A nanobody against the NlpC/P60 family protein of Vibrio fluvialis

Target sequence: MAFFYIYNQWQGVPYQLGGNTKRGVDCSAFVQIAYREAWQQPLPRTTSSQSQVGNAIKYKQAKYGDLVFFKTSRTTQHVGVYLGNKLFMHASTSKGVIISRLDNPYWASKFWQFRRIEDPPVVN

Starting nanobody: QVQLQESGGGLVQAGGSLRLSCAASGRTDGIFIRAWFRQTPGKEREFVAAIWLDDGETLYADSVKGRLTISRGNAKNTVSLQMNVLKPDDTAVYYCAAFSFEHEFVPIYWGQGTQVTVSS

Co-folded model of the target and the binder:
Amino acid sequence: MAFFYIYNQWQGVPYQLGGNTKRGVDCSAFVQIAYREAWQQPLPRTTSSQSQVGNAIKYKQAKYGDLVFFKTSRTTQHVGVYLGNKLFMHASTSKGVIISRLDNPYWASKFWQFRRIEDPPVVN
Amino acid sequence: QVQLQESGGGLVQAGGSLRLSCAASGRTDGIFIRAWFRQTPGKEREFVAAIWLDDGETLYADSVKGRLTISRGNAKNTVSLQMNVLKPDDTAVYYCAAFSFEHEFVPIYWGQGTQVTVSS
Repeated sequence: MAFFYIYNQWQGVPYQLGGNTKRGVDCSAFVQIAYREAWQQPLPRTTSSQSQVGNAIKYKQAKYGDLVFFKTSRTTQHVGVYLGNKLFMHASTSKGVIISRLDNPYWASKFWQFRRIEDPPVVN
Repeated sequence: QVQLQESGGGLVQAGGSLRLSCAASGRTDGIFIRAWFRQTPGKEREFVAAIWLDDGETLYADSVKGRLTISRGNAKNTVSLQMNVLKPDDTAVYYCAAFSFEHEFVPIYWGQGTQVTVSS
């Protein structure tokens, strides 16, 4: 299942801190739901825990499905799912579930890291 | 307001080829992704392929890599899906989709679908 399908089902759902339903969802819950539905991949509930899973990915090597993280204040973090071509989907505090651009001045100024959640490696 | 129209579906024997096309009309300036999905009865719509219109990058489902190719058509606002080495499992209704920036929203527009049937 593609993340584009998840976006179609969830677009416009309002932001709610601690929320995890179509009545309201926060940023890490939306990412958790998207990964579970699209890739059968569990993620931790919080943005802080999500920021530590998988492997750090260089900005220019980011691909569809990578997690993208932002520091929106000294104490506040934000997370979304990268869709390629500088686009990411996320639960925005002001707009609910939307697609935004990494090169938007606000998001570019808050950018922190990409992380990739991979299947278990094949060992030969 | 975007309207999508698929064409090129039909009946083909296993191992054969088809080329699907999707024309977009209306307010197309905001479209940034064109995609193909497919659906068999009783199952959920499955992602097939996407193309990013600004740089031409593509993405494919694992089940179709190497056999199906999404590309821009020569006609304005068209995309194509070249389908080679078709299998009975590729039998489905194929839908094209367009993702569009419209102010503060990104609506997804869908075509009506075209049937592809692959006989053994």

The site on the target combines a helical stretch (Phe4, Tyr5, Tyr7, Asn8), strand residues (Leu83, Gly84, Leu87, Lys95, Ile98, Ile99, Arg101) and loop residues (Met1, Ala2, Gln11, Tyr64, Asn85). The starting nanobody meets it with all three CDRs and framework Phe47. Both chains are numbered sequentially, without an antibody numbering scheme. All structures and outcomes here are computed at the binding interface, not measured. Each variant is compared with the baseline, the best design up to that point.

The first variant, F99Y with P107A in CDR3, comes out behind in the prediction. In the baseline, Phe99 rests against the target's Phe4, while Pro107 only grazes the target's Gln11. The variant has no reliable placement, so its contacts are unknown. A hydroxyl added to a packed ring or a loop loosened by losing proline could each be responsible.

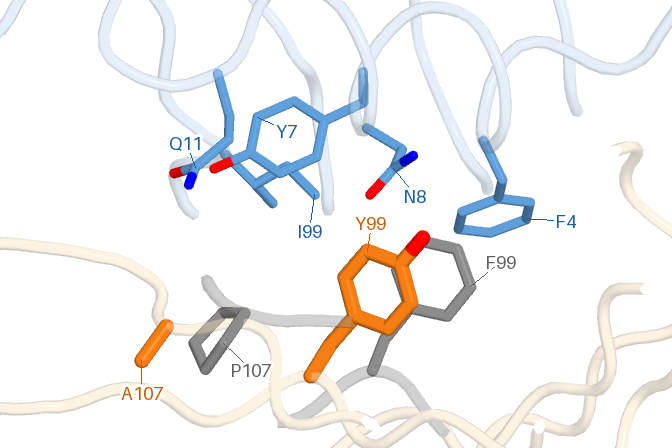
F99Y and P107A near target Phe4, Tyr7, Asn8, Gln11 and Ile99, with old side chains gray, new ones orange and target residues blue. Here and below, any dashes link polar atoms that lie close in one sampled model; a bond that most other predictions lack is treated as absent in the text.

P107L alone brings a large predicted loss, with no dependable binding geometry. The proline's marginal contact with target Gln11 hardly explains this. Since proline restricts the backbone, a plausible inference is that it holds CDR3 in shape.

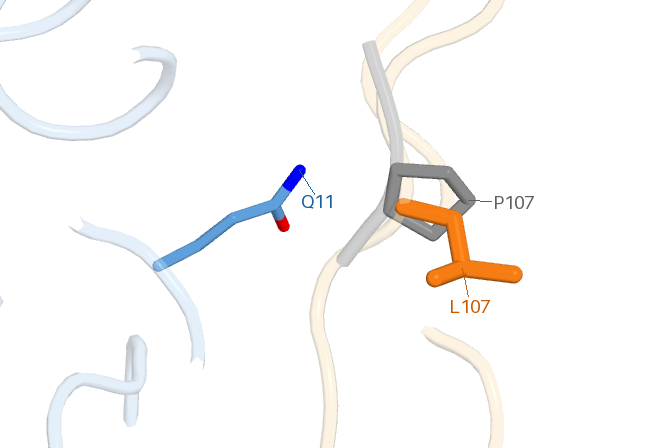
P107L beside target Gln11.

With F32L and I33P in CDR1, the modelled interface deteriorates sharply and the nanobody's position becomes uncertain. Phe32 normally lies against target Leu87, and Ile33 against target Phe4. Leucine offers less surface than the ring, and proline removes a backbone hydrogen-bond donor, but the two effects cannot be separated.

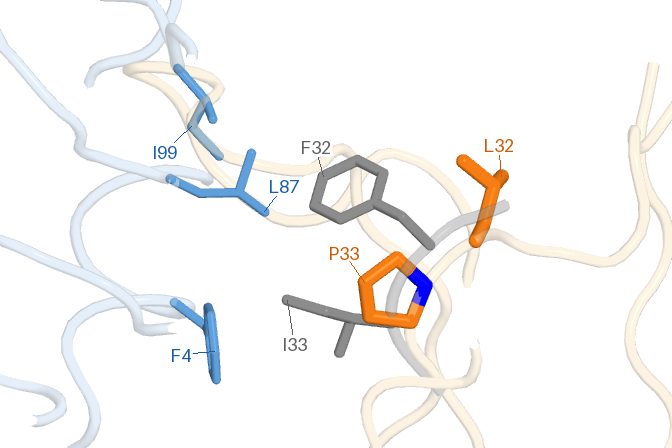
F32L and I33P, laid onto the earlier design's pose, with target Phe4, Leu87 and Ile99.

D55N in CDR2 is predicted to stabilize the complex. Asp55 hardly reaches the target's Asn85, whereas Asn55 forms a hydrogen bond with it. An amide can donate as well as accept and carries no charge to desolvate, which may suit this neutral partner. New packing also appears between Phe32 and target Ile99, Glu44 and target Tyr5, and Phe99 and target Tyr7. This variant becomes the baseline.

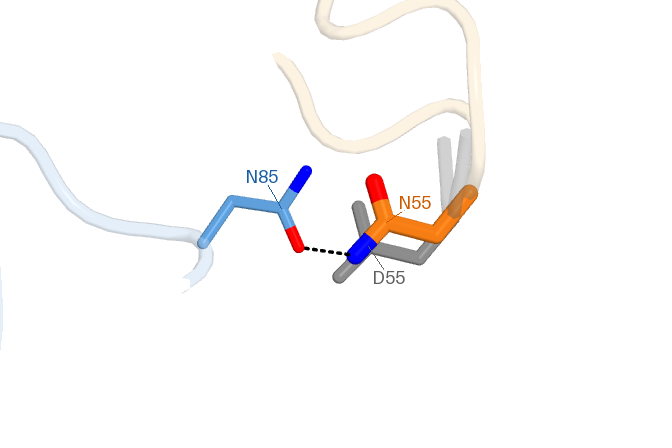
D55N beside target Asn85.

Combining F99G and I108L is predicted to destabilize the complex severely, and no trustworthy arrangement emerges. Glycine removes the ring that lies against the target's Phe4, Tyr7 and Ile99, while leucine moves the branch point of a side chain touching target Tyr7 and Asn8. The missing ring is the more obvious suspect, though neither substitution is tested alone.

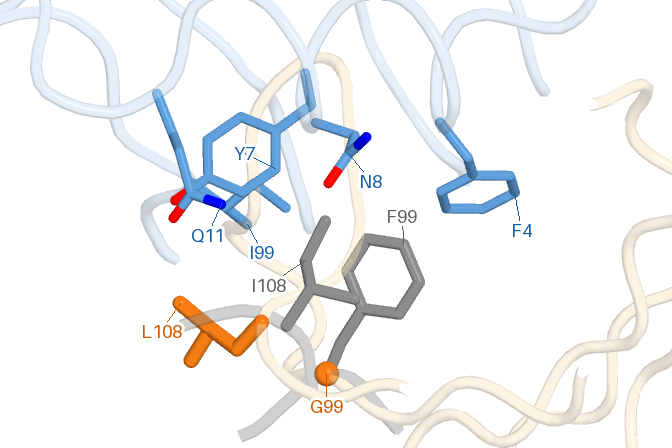
F99G and I108L, laid onto the earlier design's pose, with target Phe4, Tyr7, Asn8, Gln11 and Ile99.

F101Y in CDR3 comes out far behind in the prediction. The binder's Phe101 sits against the target's Leu87, Ile99 and Arg101, and with tyrosine the model cannot settle on a placement. Only a hydroxyl has been added, suggesting that this largely nonpolar patch lacks room or a hydrogen-bond partner for it.

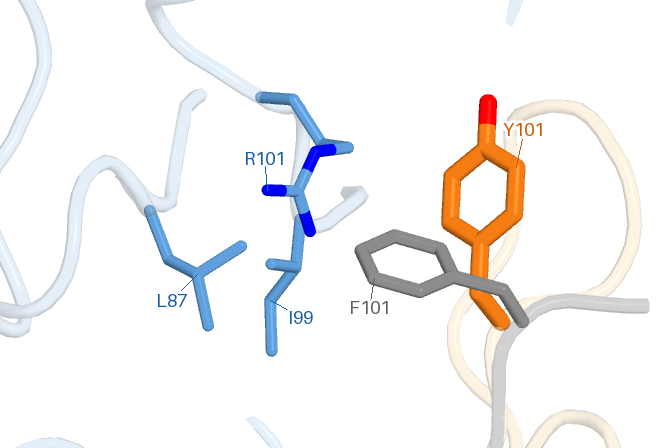
F101Y, laid onto the earlier design's pose, with target Leu87, Ile99 and Arg101.

Pairing F32Y with F101I also gives a large predicted loss and leaves the docking unresolved. Both original phenylalanines cover target Leu87 and Ile99. One gains a polar group and the other gives way to a smaller, branched side chain, and either change could disturb their shared packing.

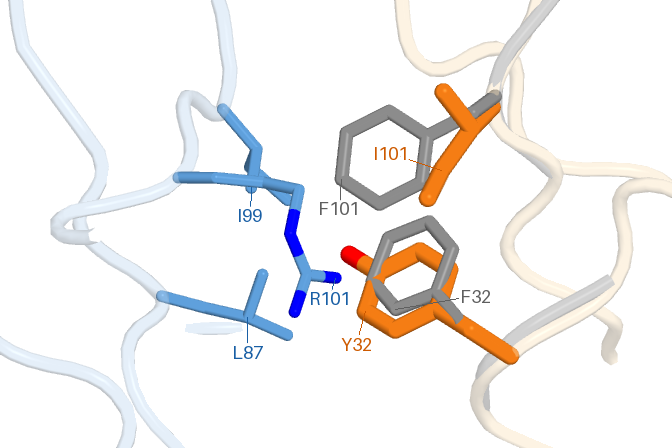
F32Y and F101I, laid onto the earlier design's pose, with target Leu87, Ile99 and Arg101.

Under V106M and P107N, the modelled interface deteriorates badly, with no credible binding mode. In the baseline, Val106 packs against target Ile98 and Ile99, and its backbone hydrogen-bonds to target Tyr7. Methionine is longer and more flexible, and asparagine gives up the neighbouring proline's constraint, so either might unsettle this stretch of CDR3.

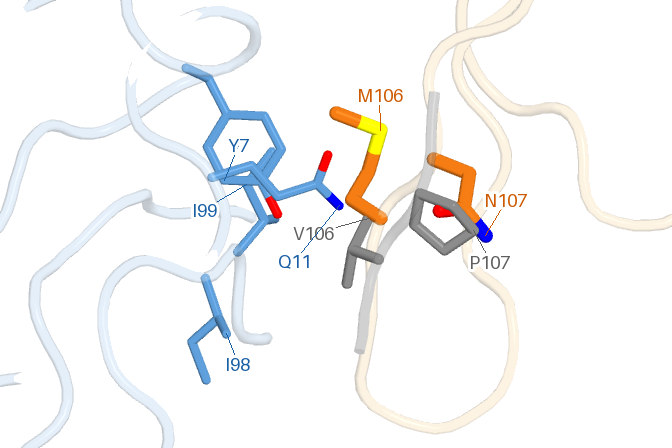
V106M and P107N with target Tyr7, Gln11, Ile98 and Ile99.

V106A by itself produces a large predicted loss. Alanine touches target Tyr7 and Ile99, but the contact with target Ile98 and the backbone hydrogen bond to Tyr7 are gone. Farther away, Phe32 leaves target Ile99, Trp52 leaves target Asn85, and Asp54 trades its hydrogen bond to Asn85 for simple packing. Phe101 picks up target Ser100. Valine's branched side chain therefore seems to help seat the wider interface.

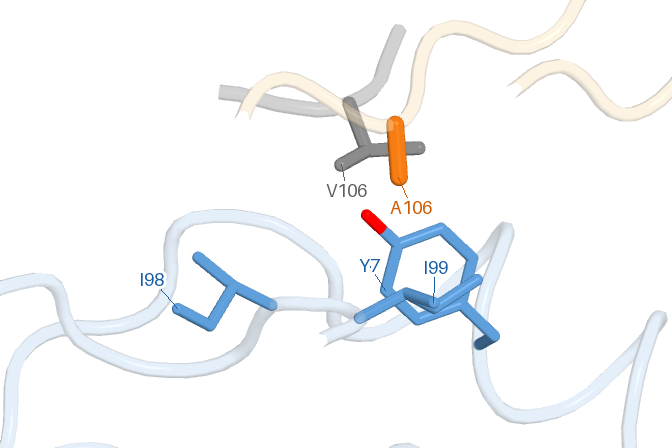
V106A with target Tyr7, Ile98 and Ile99.

The variant carrying F99Q and E104W falls far behind in the prediction and cannot be placed with confidence. Glutamine puts a polar amide where Phe99 meets the target's Phe4, Tyr7 and Ile99. Tryptophan removes the salt bridge between Glu104 and target Lys95. Both are plausible costs, and their shares are unknown.

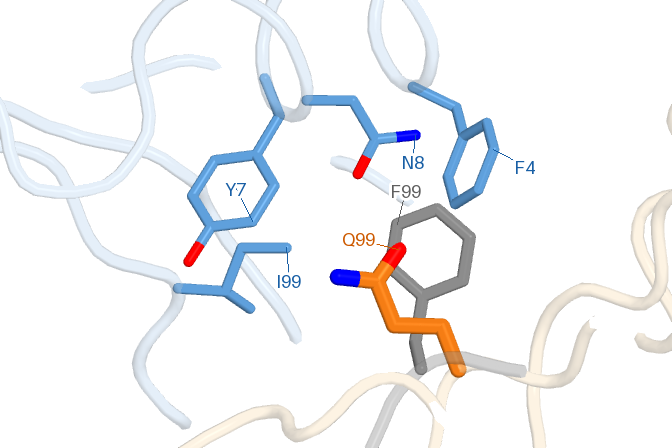
F99Q with target Phe4, Tyr7, Asn8 and Ile99.

D54A together with I108V yields a predicted gain. Ala54 has no consistent target contact, giving up Asp54's hydrogen bond to target Asn85, but the binder's Glu57 now bonds to that residue. Val108 keeps isoleucine's contacts with target Tyr7 and Asn8, while Glu44 loses its hydrogen bond and packing with target Tyr5. Removing a charge may let CDR2 settle differently, or the smaller valine may fit better. The contacts do not decide between these, and both substitutions enter the baseline.

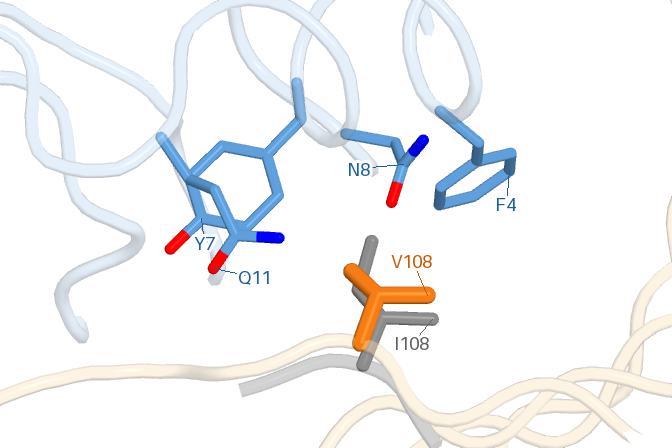
I108V with target Phe4, Tyr7, Asn8 and Gln11.

P107R is predicted to destabilize the complex strongly. Arginine, like proline, only brushes target Gln11, yet Val106 loses target Ile98 and Glu57 loses its hydrogen bond to target Asn85. Every variant lacking this proline has fallen behind, consistent with a role in shaping the loop.

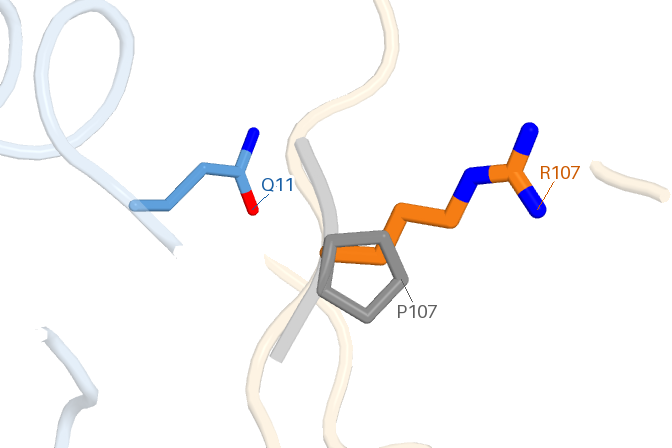
P107R beside target Gln11.

With L59Y and V108T, the predicted loss is large and the nanobody finds no convincing position. Leu59 in CDR2 lies against target Tyr64, where a tyrosine may be too bulky. Threonine keeps valine's shape but brings a hydroxyl to the packing against target Tyr7 and Asn8. Either could account for the result.

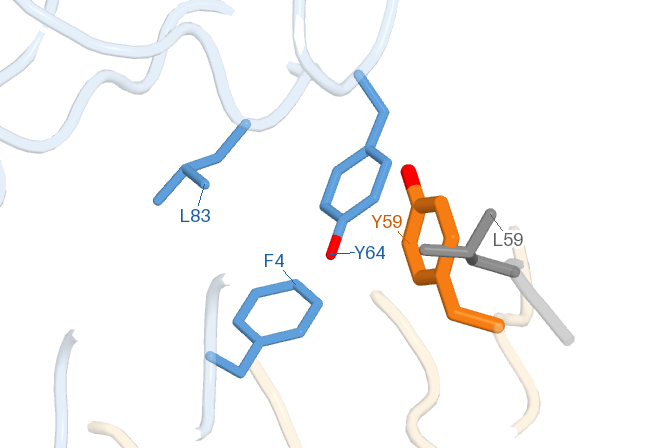
L59Y with target Phe4, Tyr64 and Leu83.

V108Y makes the modelled interface deteriorate greatly, leaving its geometry undetermined. Isoleucine and valine both fit against target Tyr7 and Asn8, so the likely difficulty is a large ring in a space suited to a compact aliphatic group.

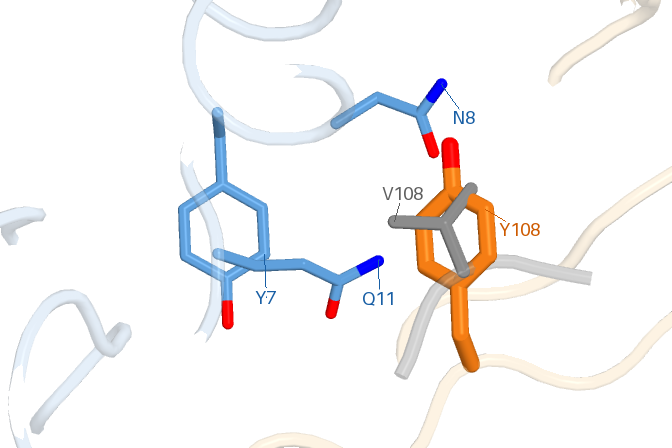
V108Y with target Tyr7, Asn8 and Gln11.

L59A combined with F101Y comes out well behind in the prediction, a large loss with no reliable structure of the complex. Alanine shortens the side chain that reaches target Tyr64, and the hydroxyl returns to the ring facing the target's Leu87, Ile99 and Arg101. F101Y alone was very costly on an earlier baseline, so little can be learned here about Ala59.

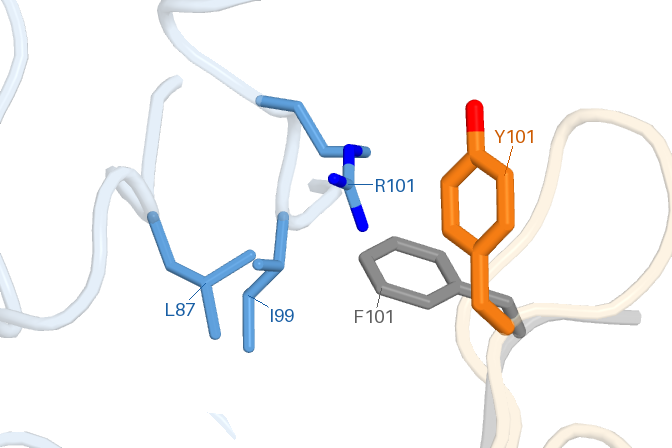
F101Y with target Leu87, Ile99 and Arg101.

W52Y in CDR2 improves the modelled interface. In the baseline, Trp52 contacts target Phe4 and Asn85. Tyr52 keeps those, adds target Leu83 and Leu87, and hydrogen-bonds to the Leu83 backbone, as the tryptophan did in the starting design. Ile33 also gains target Leu87, Leu59 gains target Phe4, and Glu44 reaches target Met1. The narrower ring probably lets its neighbours close in while supplying a polar group the target can satisfy. The substitution is kept.

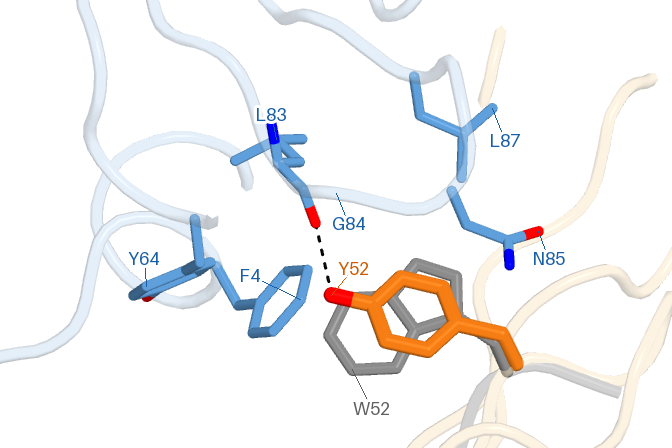
W52Y with target Phe4, Tyr64, Leu83, Gly84, Asn85 and Leu87.

The best design overall carries W52Y, D54A, D55N and I108V. It comes out far ahead of the start in the prediction, and its interface is modelled with confidence.

Final nanobody: QVQLQESGGGLVQAGGSLRLSCAASGRTDGIFIRAWFRQTPGKEREFVAAIYLANGETLYADSVKGRLTISRGNAKNTVSLQMNVLKPDDTAVYYCAAFSFEHEFVPVYWGQGTQVTVSS

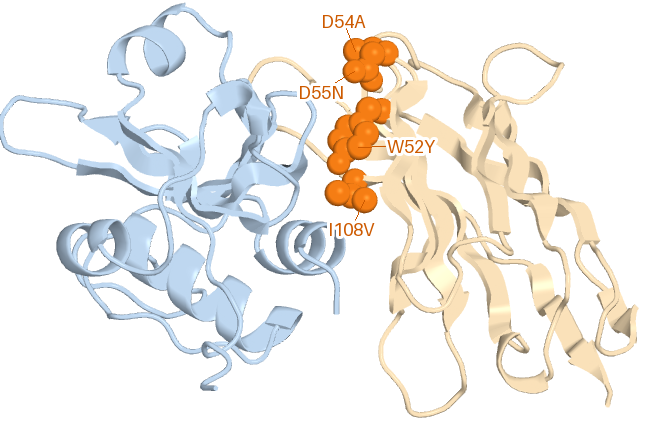
The final complex, with the target pale blue, the binder pale orange and side chains that differ from the start as orange spheres.

The predictions favor a close-fitting nonpolar surface over the target's Phe4, Tyr7, Leu87, Ile98 and Ile99. On the binder, that means phenylalanine at 101, valine at 106 and a compact aliphatic residue at 108, with Pro107 apparently shaping the loop. Phe32, Ile33, Leu59, Phe99 and the Glu104 salt bridge to target Lys95 are reasonable to keep, although they were changed only in pairs. Framework Phe37, Arg45, Phe47 and Trp110 extend the contact over the target's N-terminal region, and their contribution is untested.

Polar groups are favored where they have a partner: Tyr52 at the target's Leu83 backbone, and Asn55 and Glu57 at target Asn85, with no need for an aspartate at 54 in the design carrying Val108. The predictions argue against a hydroxyl on the ring at 101, shrinking Val106, a bulky ring at 108 and replacing Pro107, however little it touches the target.